Mutational analysis of a minibinder against Skp

The target is the outer membrane chaperone Skp from Cytophagales.

Target sequence: MKKITYILLMVICAGFASNVQAQTSPNVRFIDVQYVAAQLPAFKKAQTDLQAFNKLLTDELKKKQTELQKKFESYQKEAQTLSDLVRASREQELGRLRQELIKFQQTSQQQSTQKEQQLLAPIFKSITTNVEAYSKEKQIDFVLQKDRLVYDTEALNISDDILRKMGVTPKKTTPKGSENKK

Starting binder sequence: SSSDEADFRRLMRLFFELLDAIMKGDSPREVRRLMDEYMRALANSSFDPDPETKEAMQSRLRAYQRS

The two are predicted to dock like this:
Amino acid sequence: MKKITYILLMVICAGFASNVQAQTSPNVRFIDVQYVAAQLPAFKKAQTDLQAFNKLLTDELKKKQTELQKKFESYQKEAQTLSDLVRASREQELGRLRQELIKFQQTSQQQSTQKEQQLLAPIFKSITTNVEAYSKEKQIDFVLQKDRLVYDTEALNISDDILRKMGVTPKKTTPKGSENKK
Amino acid sequence: SSSDEADFRRLMRLFFELLDAIMKGDSPREVRRLMDEYMRALANSSFDPDPETKEAMQSRLRAYQRS
Repeated sequence: MKKITYILLMVICAGFASNVQAQTSPNVRFIDVQYVAAQLPAFKKAQTDLQAFNKLLTDELKKKQTELQKKFESYQKEAQTLSDLVRASREQELGRLRQELIKFQQTSQQQSTQKEQQLLAPIFKSITTNVEAYSKEKQIDFVLQKDRLVYDTEALNISDDILRKMGVTPKKTTPKGSENKK
Repeated sequence: SSSDEADFRRLMRLFFELLDAIMKGDSPREVRRLMDEYMRALANSSFDPDPETKEAMQSRLRAYQRS
């Protein structure tokens, strides 16, 4: 009776120990999305396209500012010889043009933000799609963004692997002196 | 009047300085200093700020500081 009882307890304890060793830790990696994005040809083109778009907006804003400034300079030269009624009318017109310029700049800022989102959204979606495919291939359970981590180890960084999967050779091995005074 | 004319000239000068600072990408600190100076000049003049103009300028300052 007691010998059979000890054998059953030994089997039960062995089963519990096996359960603990059968569990696996989640397979976790991290990615530096900005580092990956910055090296993509599509991201470089998007930055160039955004700069060109913003230059068009900035150039138009400068033109409008210059036109208003010329009208203000004419007002300053003439104001001493104008009647109070005519001077006040000119001031009201300049005030109205100032308000229109404020509205144009606000609209331009909104258009710039929208353009940036339109240009970048498909690029980040492409990165996410490749991270998902790579994770399924490598049986990775979670991929965390590097900028959300207090600590990480380089051995878990898949950024260069994602770049290679996307057809890009990672450039972090490039010597710093390559941009010397050109 | 002469006081109103001087107030208007100061207001327009400050507006152009503020706008130029925003377009050059000056520091948020410098843009805030110029915005505060412009808003004080507007409040002390006979040219009361309409709420939409005031909100639009403050909105651009917030957007500039985020970029």

All structures and binding changes described here come from computational prediction, not measurement.

(1) Relative to the starting design, which is the first reference, F8→M with L19→I greatly weakens the predicted association. In the binder's first helix, F8 rests against target F72, Y75, E91 and L94, and L19 against target L61, Q65 and L101. The variant has no reliable pose, so either the lost aromatic ring or the β-branched isoleucine could be responsible.

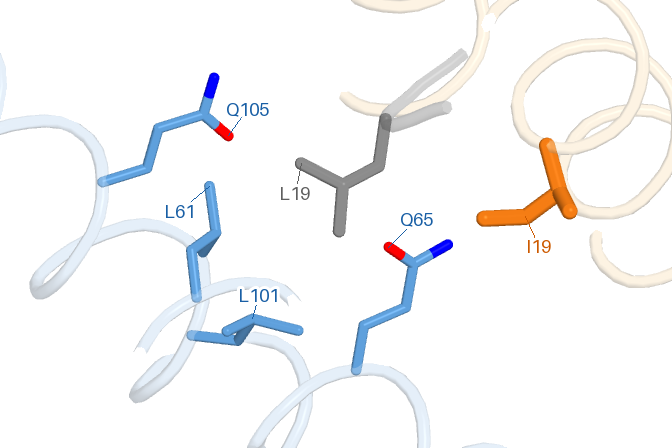
L19→I overlaid on the reference pose near target L61, Q65, L101 and Q105, with the old side chain gray, the new one orange and target residues blue. These views use one predicted model apiece and draw its polar contacts as dashes; the discussion ignores those that don't recur across predictions.

(2) If L11→I and F15→R are made, the binder is expected to bind far worse. Binder L11 only grazes target R98, whereas F15 lies against target R98, L101 and I102. No dependable pose emerges. The likelier cause is the arginine, which would bring positive charge to a largely hydrophobic patch beside R98.

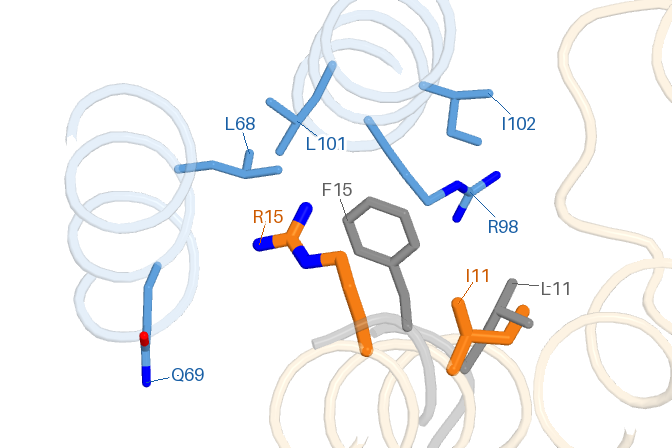
F15→R and L11→I overlaid on the reference pose, with target L68, Q69, R98, L101 and I102.

(3) This round models E5→S with E52→D, and the pair appears to enhance binding greatly. Binder E5 only brushes the target around Y75, R87 and E91, while the shorter serine hydrogen-bonds to R87 and E91 and may relieve repulsion from the latter. Position 52, in the third helix, has no stable contact before or after, making serine the more plausible contributor. Both mutations enter the reference.

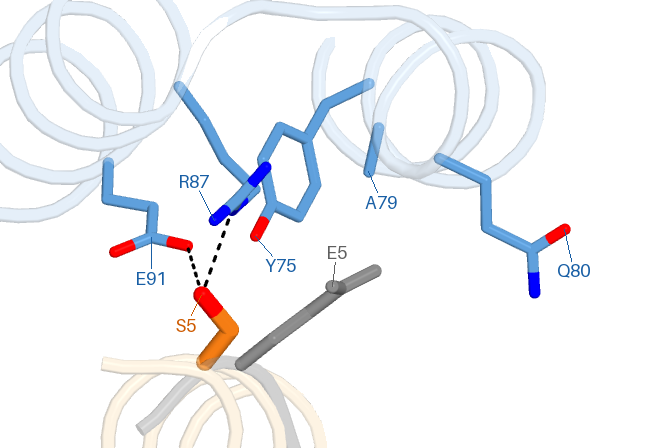
E5→S with target Y75, A79, Q80, R87 and E91.

(4) Introduced into the binder, F16→T and M23→L compromise the predicted affinity. Binder F16 covers target Q65, L68, Q69 and F72; threonine retains only the packing against L68 and a hydrogen bond to Q69. Leucine at 23 keeps the methionine's contacts with target L61 and K62 and adds Q65, so the smaller side chain at 16 probably accounts for the loss.

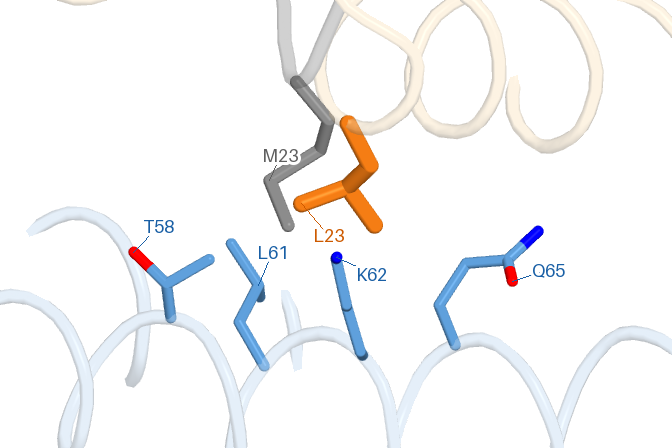
M23→L with target T58, L61, K62 and Q65.

(5) With F16→L and M23→I in place, the binder roughly matches the reference in predicted binding. Leucine gives up target Q65 but still reaches L68, Q69 and F72, while I23 meets target L61, K62 and Q65. A sizeable aliphatic residue thus seems tolerable at 16, although a gain at 23 could mask a cost. Neither mutation is retained.

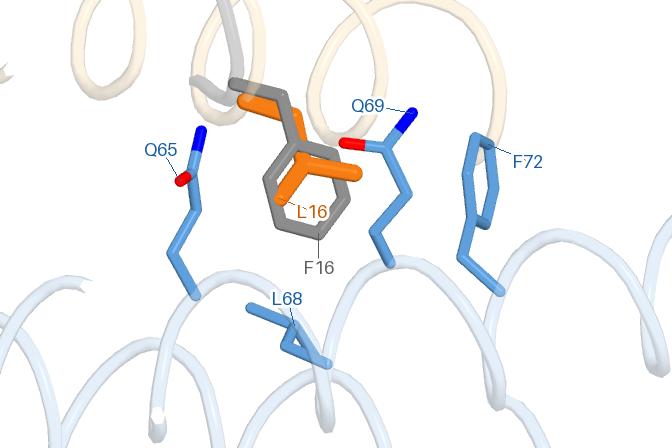
F16→L with target Q65, L68, Q69 and F72.

(6) In the variant carrying F15→D and F16→M, the modelled interaction is greatly weakened. The aspartate forms a salt bridge with target R98 but abandons L101 and I102, and binder M57 also loses target I102. Methionine keeps the same partners as leucine in round 5, which points to position 15. Charge pairing there apparently cannot replace hydrophobic burial.

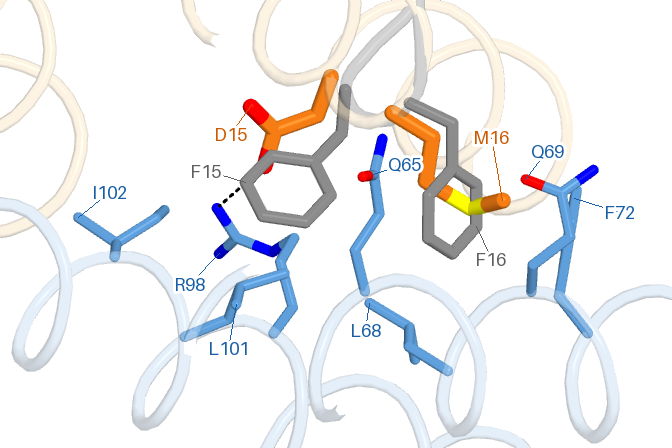
F16→M and F15→D with target Q65, L68, Q69, F72, R98, L101 and I102.

(7) Relative to the reference, F8→W, M23→K and P49→S sharply weaken the predicted association. The original residues touch, respectively, the target's F72/Y75 pocket, its L61 and K62, and its Q99. Tryptophan may be too bulky, lysine may be repelled by K62, and serine may loosen the binder's loop, but without a credible pose these remain conjectures.

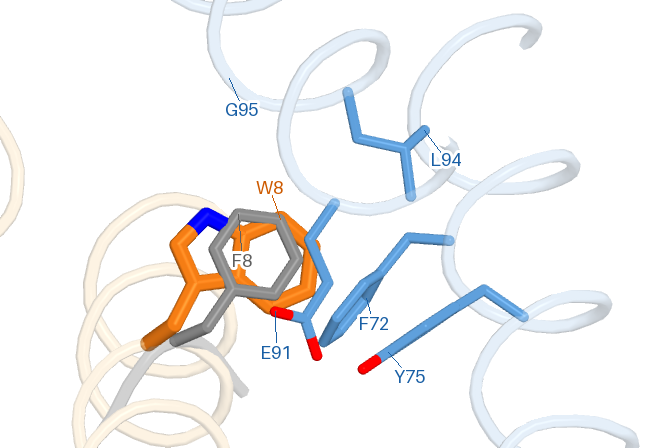
F8→W with target F72, Y75, E91, L94 and G95.

(8) If S1→N and F8→K are made, the binder is predicted to bind far worse, and its placement becomes uncertain. The terminal S1 has no lasting target contact, so suspicion falls on position 8. Lysine might pair with target E91, but it lacks a flat, nonpolar face to set against F72, Y75 and L94.

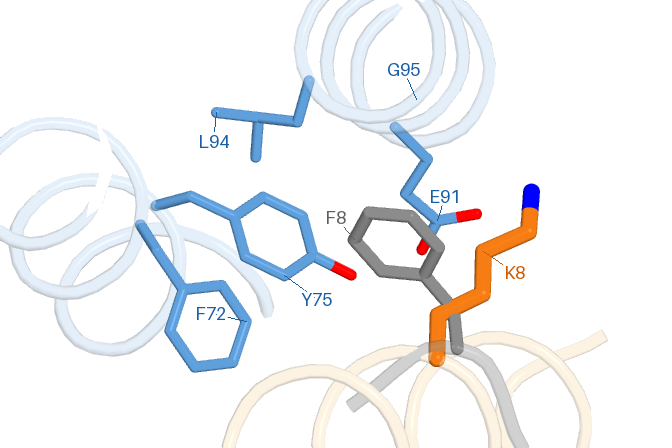
F8→K overlaid on the reference pose, with target F72, Y75, E91, L94 and G95.

(9) The mutations modelled next are F8→Y and A56→I, which appear to impair binding severely. Again no pose can be trusted. Tyrosine adds only a hydroxyl, which may be costly to bury near target L94. However, binder A56 sits against target Q106, and crowding by isoleucine is an alternative explanation.

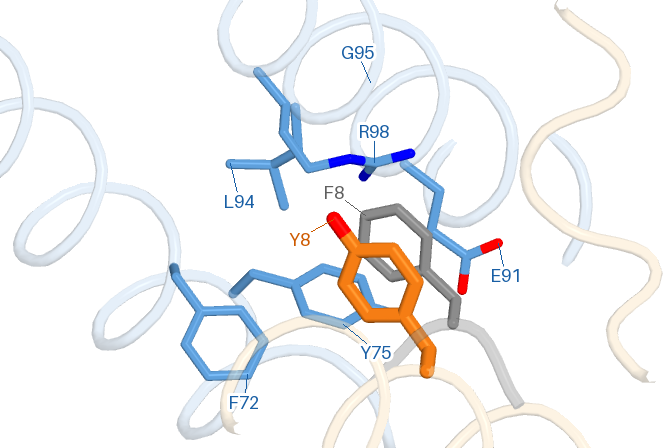
F8→Y with target F72, Y75, E91, L94, G95 and R98.

(10) Introduced together, S5→L and F8→W give a much lower predicted affinity. Leucine cannot make the serine's side-chain hydrogen bonds to target R87 and E91, and tryptophan enlarges the neighbouring ring. As with every replacement of F8 so far, the pose is unresolved, suggesting a close fit for phenylalanine, although the position is never mutated alone.

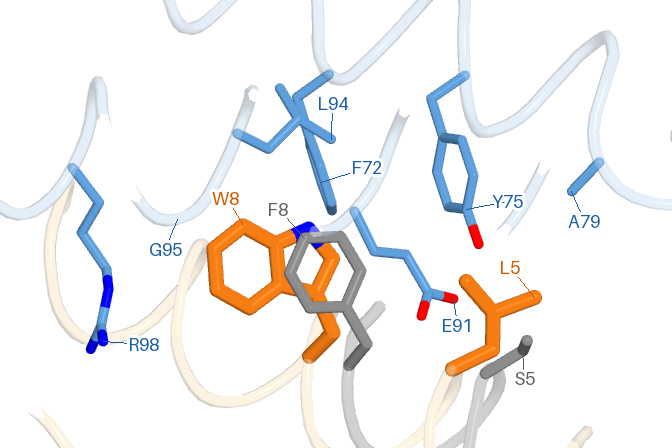
F8→W and S5→L with target F72, Y75, A79, E91, L94, G95 and R98.

(11) With S5→P, R13→P and F47→H in place, the binder falls far below the reference in predicted binding. P5 forfeits the hydrogen bonds to target R87 and E91. In the loop, F47 lies against target E91 and hydrogen-bonds to R98 through its backbone, whereas histidine merely skims R98. P13 still touches target F72 but may distort the first helix, as the lost contacts of binder R9 with F72 and Y75 suggest.

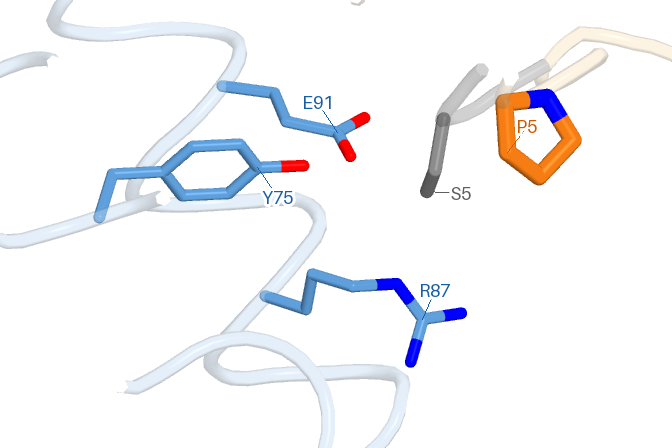
S5→P with target Y75, R87 and E91.

(12) In the L19→N, A63→K variant, the predicted interaction is essentially preserved. Asparagine loses the leucine's contact with target L101 but stays against Q65 and hydrogen-bonds to Q65 and Q105, an apparently even exchange among these glutamines. Binder position 63 remains only marginally in touch with target Q109. The reference is unchanged.

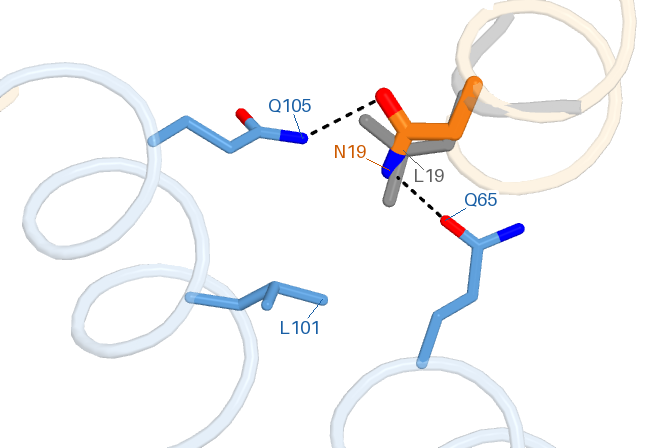
L19→N with target Q65, L101 and Q105.

(13) Relative to the reference, R13→A, D20→Y and N44→A strengthen the predicted association. The contacts do not explain this. A13 largely withdraws from target F72, Y20 loses the aspartate's faint contact with target Q65, and position 44 has no steady partner either way. Binder F16 also loses Q65, and M23 its packing against target L61 and K62. Alanine may stabilize the helices, but this is untested. All three mutations are carried forward.

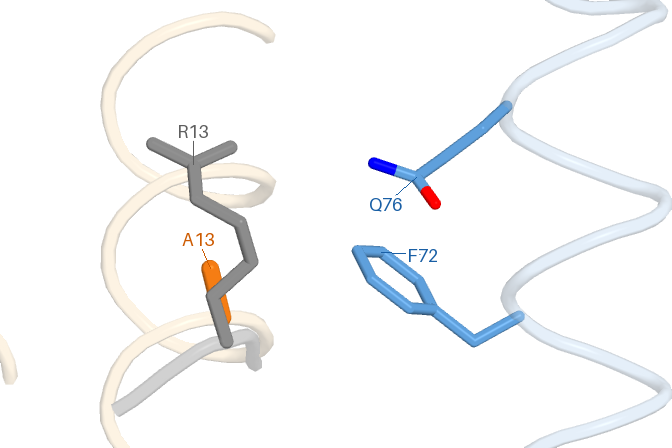
R13→A with target F72 and Q76.

(14) If F16→T and D48→H are made, the binder is expected to bind far worse. Threonine keeps target L68 but loses Q69 and F72, echoing round 4. Loop position 48 has no consistent target contact, yet nearby D50 loses its salt bridge to target K103 and T53 leaves target Q99, so the histidine may disturb the loop. Binder S5 also loses its hydrogen bond to target R87.

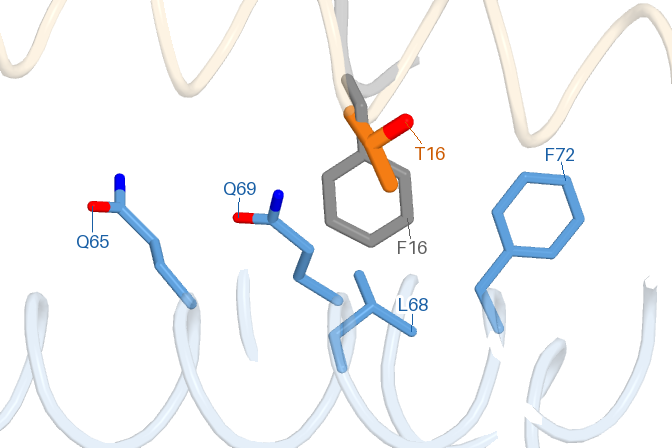
F16→T with target Q65, L68, Q69 and F72.

(15) This round models M23→I with R60→L, which appears to enhance binding. Where M23 now scarcely reaches target K62, isoleucine settles against T58, L61, K62 and Q65. In the third helix, leucine extends the arginine's contact with target Q105 to Q106 and Q109, plausibly covering their nonpolar stems. Binder F15, F16 and I22 gain target L68, Q65 and L61, respectively. The two mutations cannot be credited separately, and both are kept.

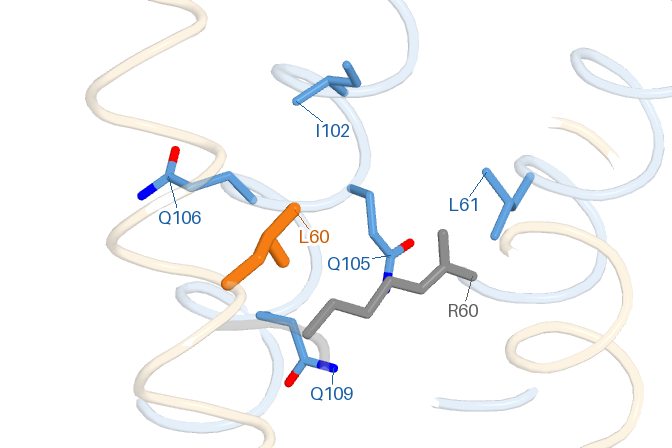
R60→L with target L61, I102, Q105, Q106 and Q109.

The round 15 design is the best overall. It combines E5→S, R13→A, D20→Y, M23→I, N44→A, E52→D and R60→L, has a confidently modelled interface, and is predicted to bind far better than the starting design.

Final binder sequence: SSSDSADFRRLMALFFELLYAIIKGDSPREVRRLMDEYMRALAASSFDPDPDTKEAMQSLLRAYQRS

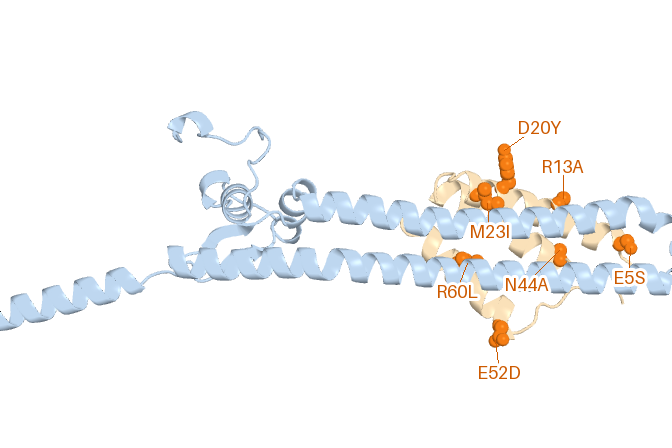
The final complex, with the target pale blue, the binder pale orange and side chains that differ from the start as orange spheres.

The predictions favor a hydrophobic face on the binder's first helix. Its core is phenylalanine at 8, against target F72, Y75, E91 and L94, and at 15, against L68, R98, L101 and I102, with M12 between them. Position 16 suits a large nonpolar residue that reaches target F72, and position 19 accepts leucine or, apparently, asparagine.

At the edges, they favor serine at 5 for target R87 and E91, isoleucine at 23 near target L61, and leucine at 60 along target Q105, Q106 and Q109. Binder Y38, D50 and T53 add polar links to target R98, K103 and Q99, respectively. Since mutations are always tested in combination, these preferences are inferences. On that basis, a design should avoid replacing F8, placing either charge at 15, shrinking 16 to threonine, or introducing proline into the first helix.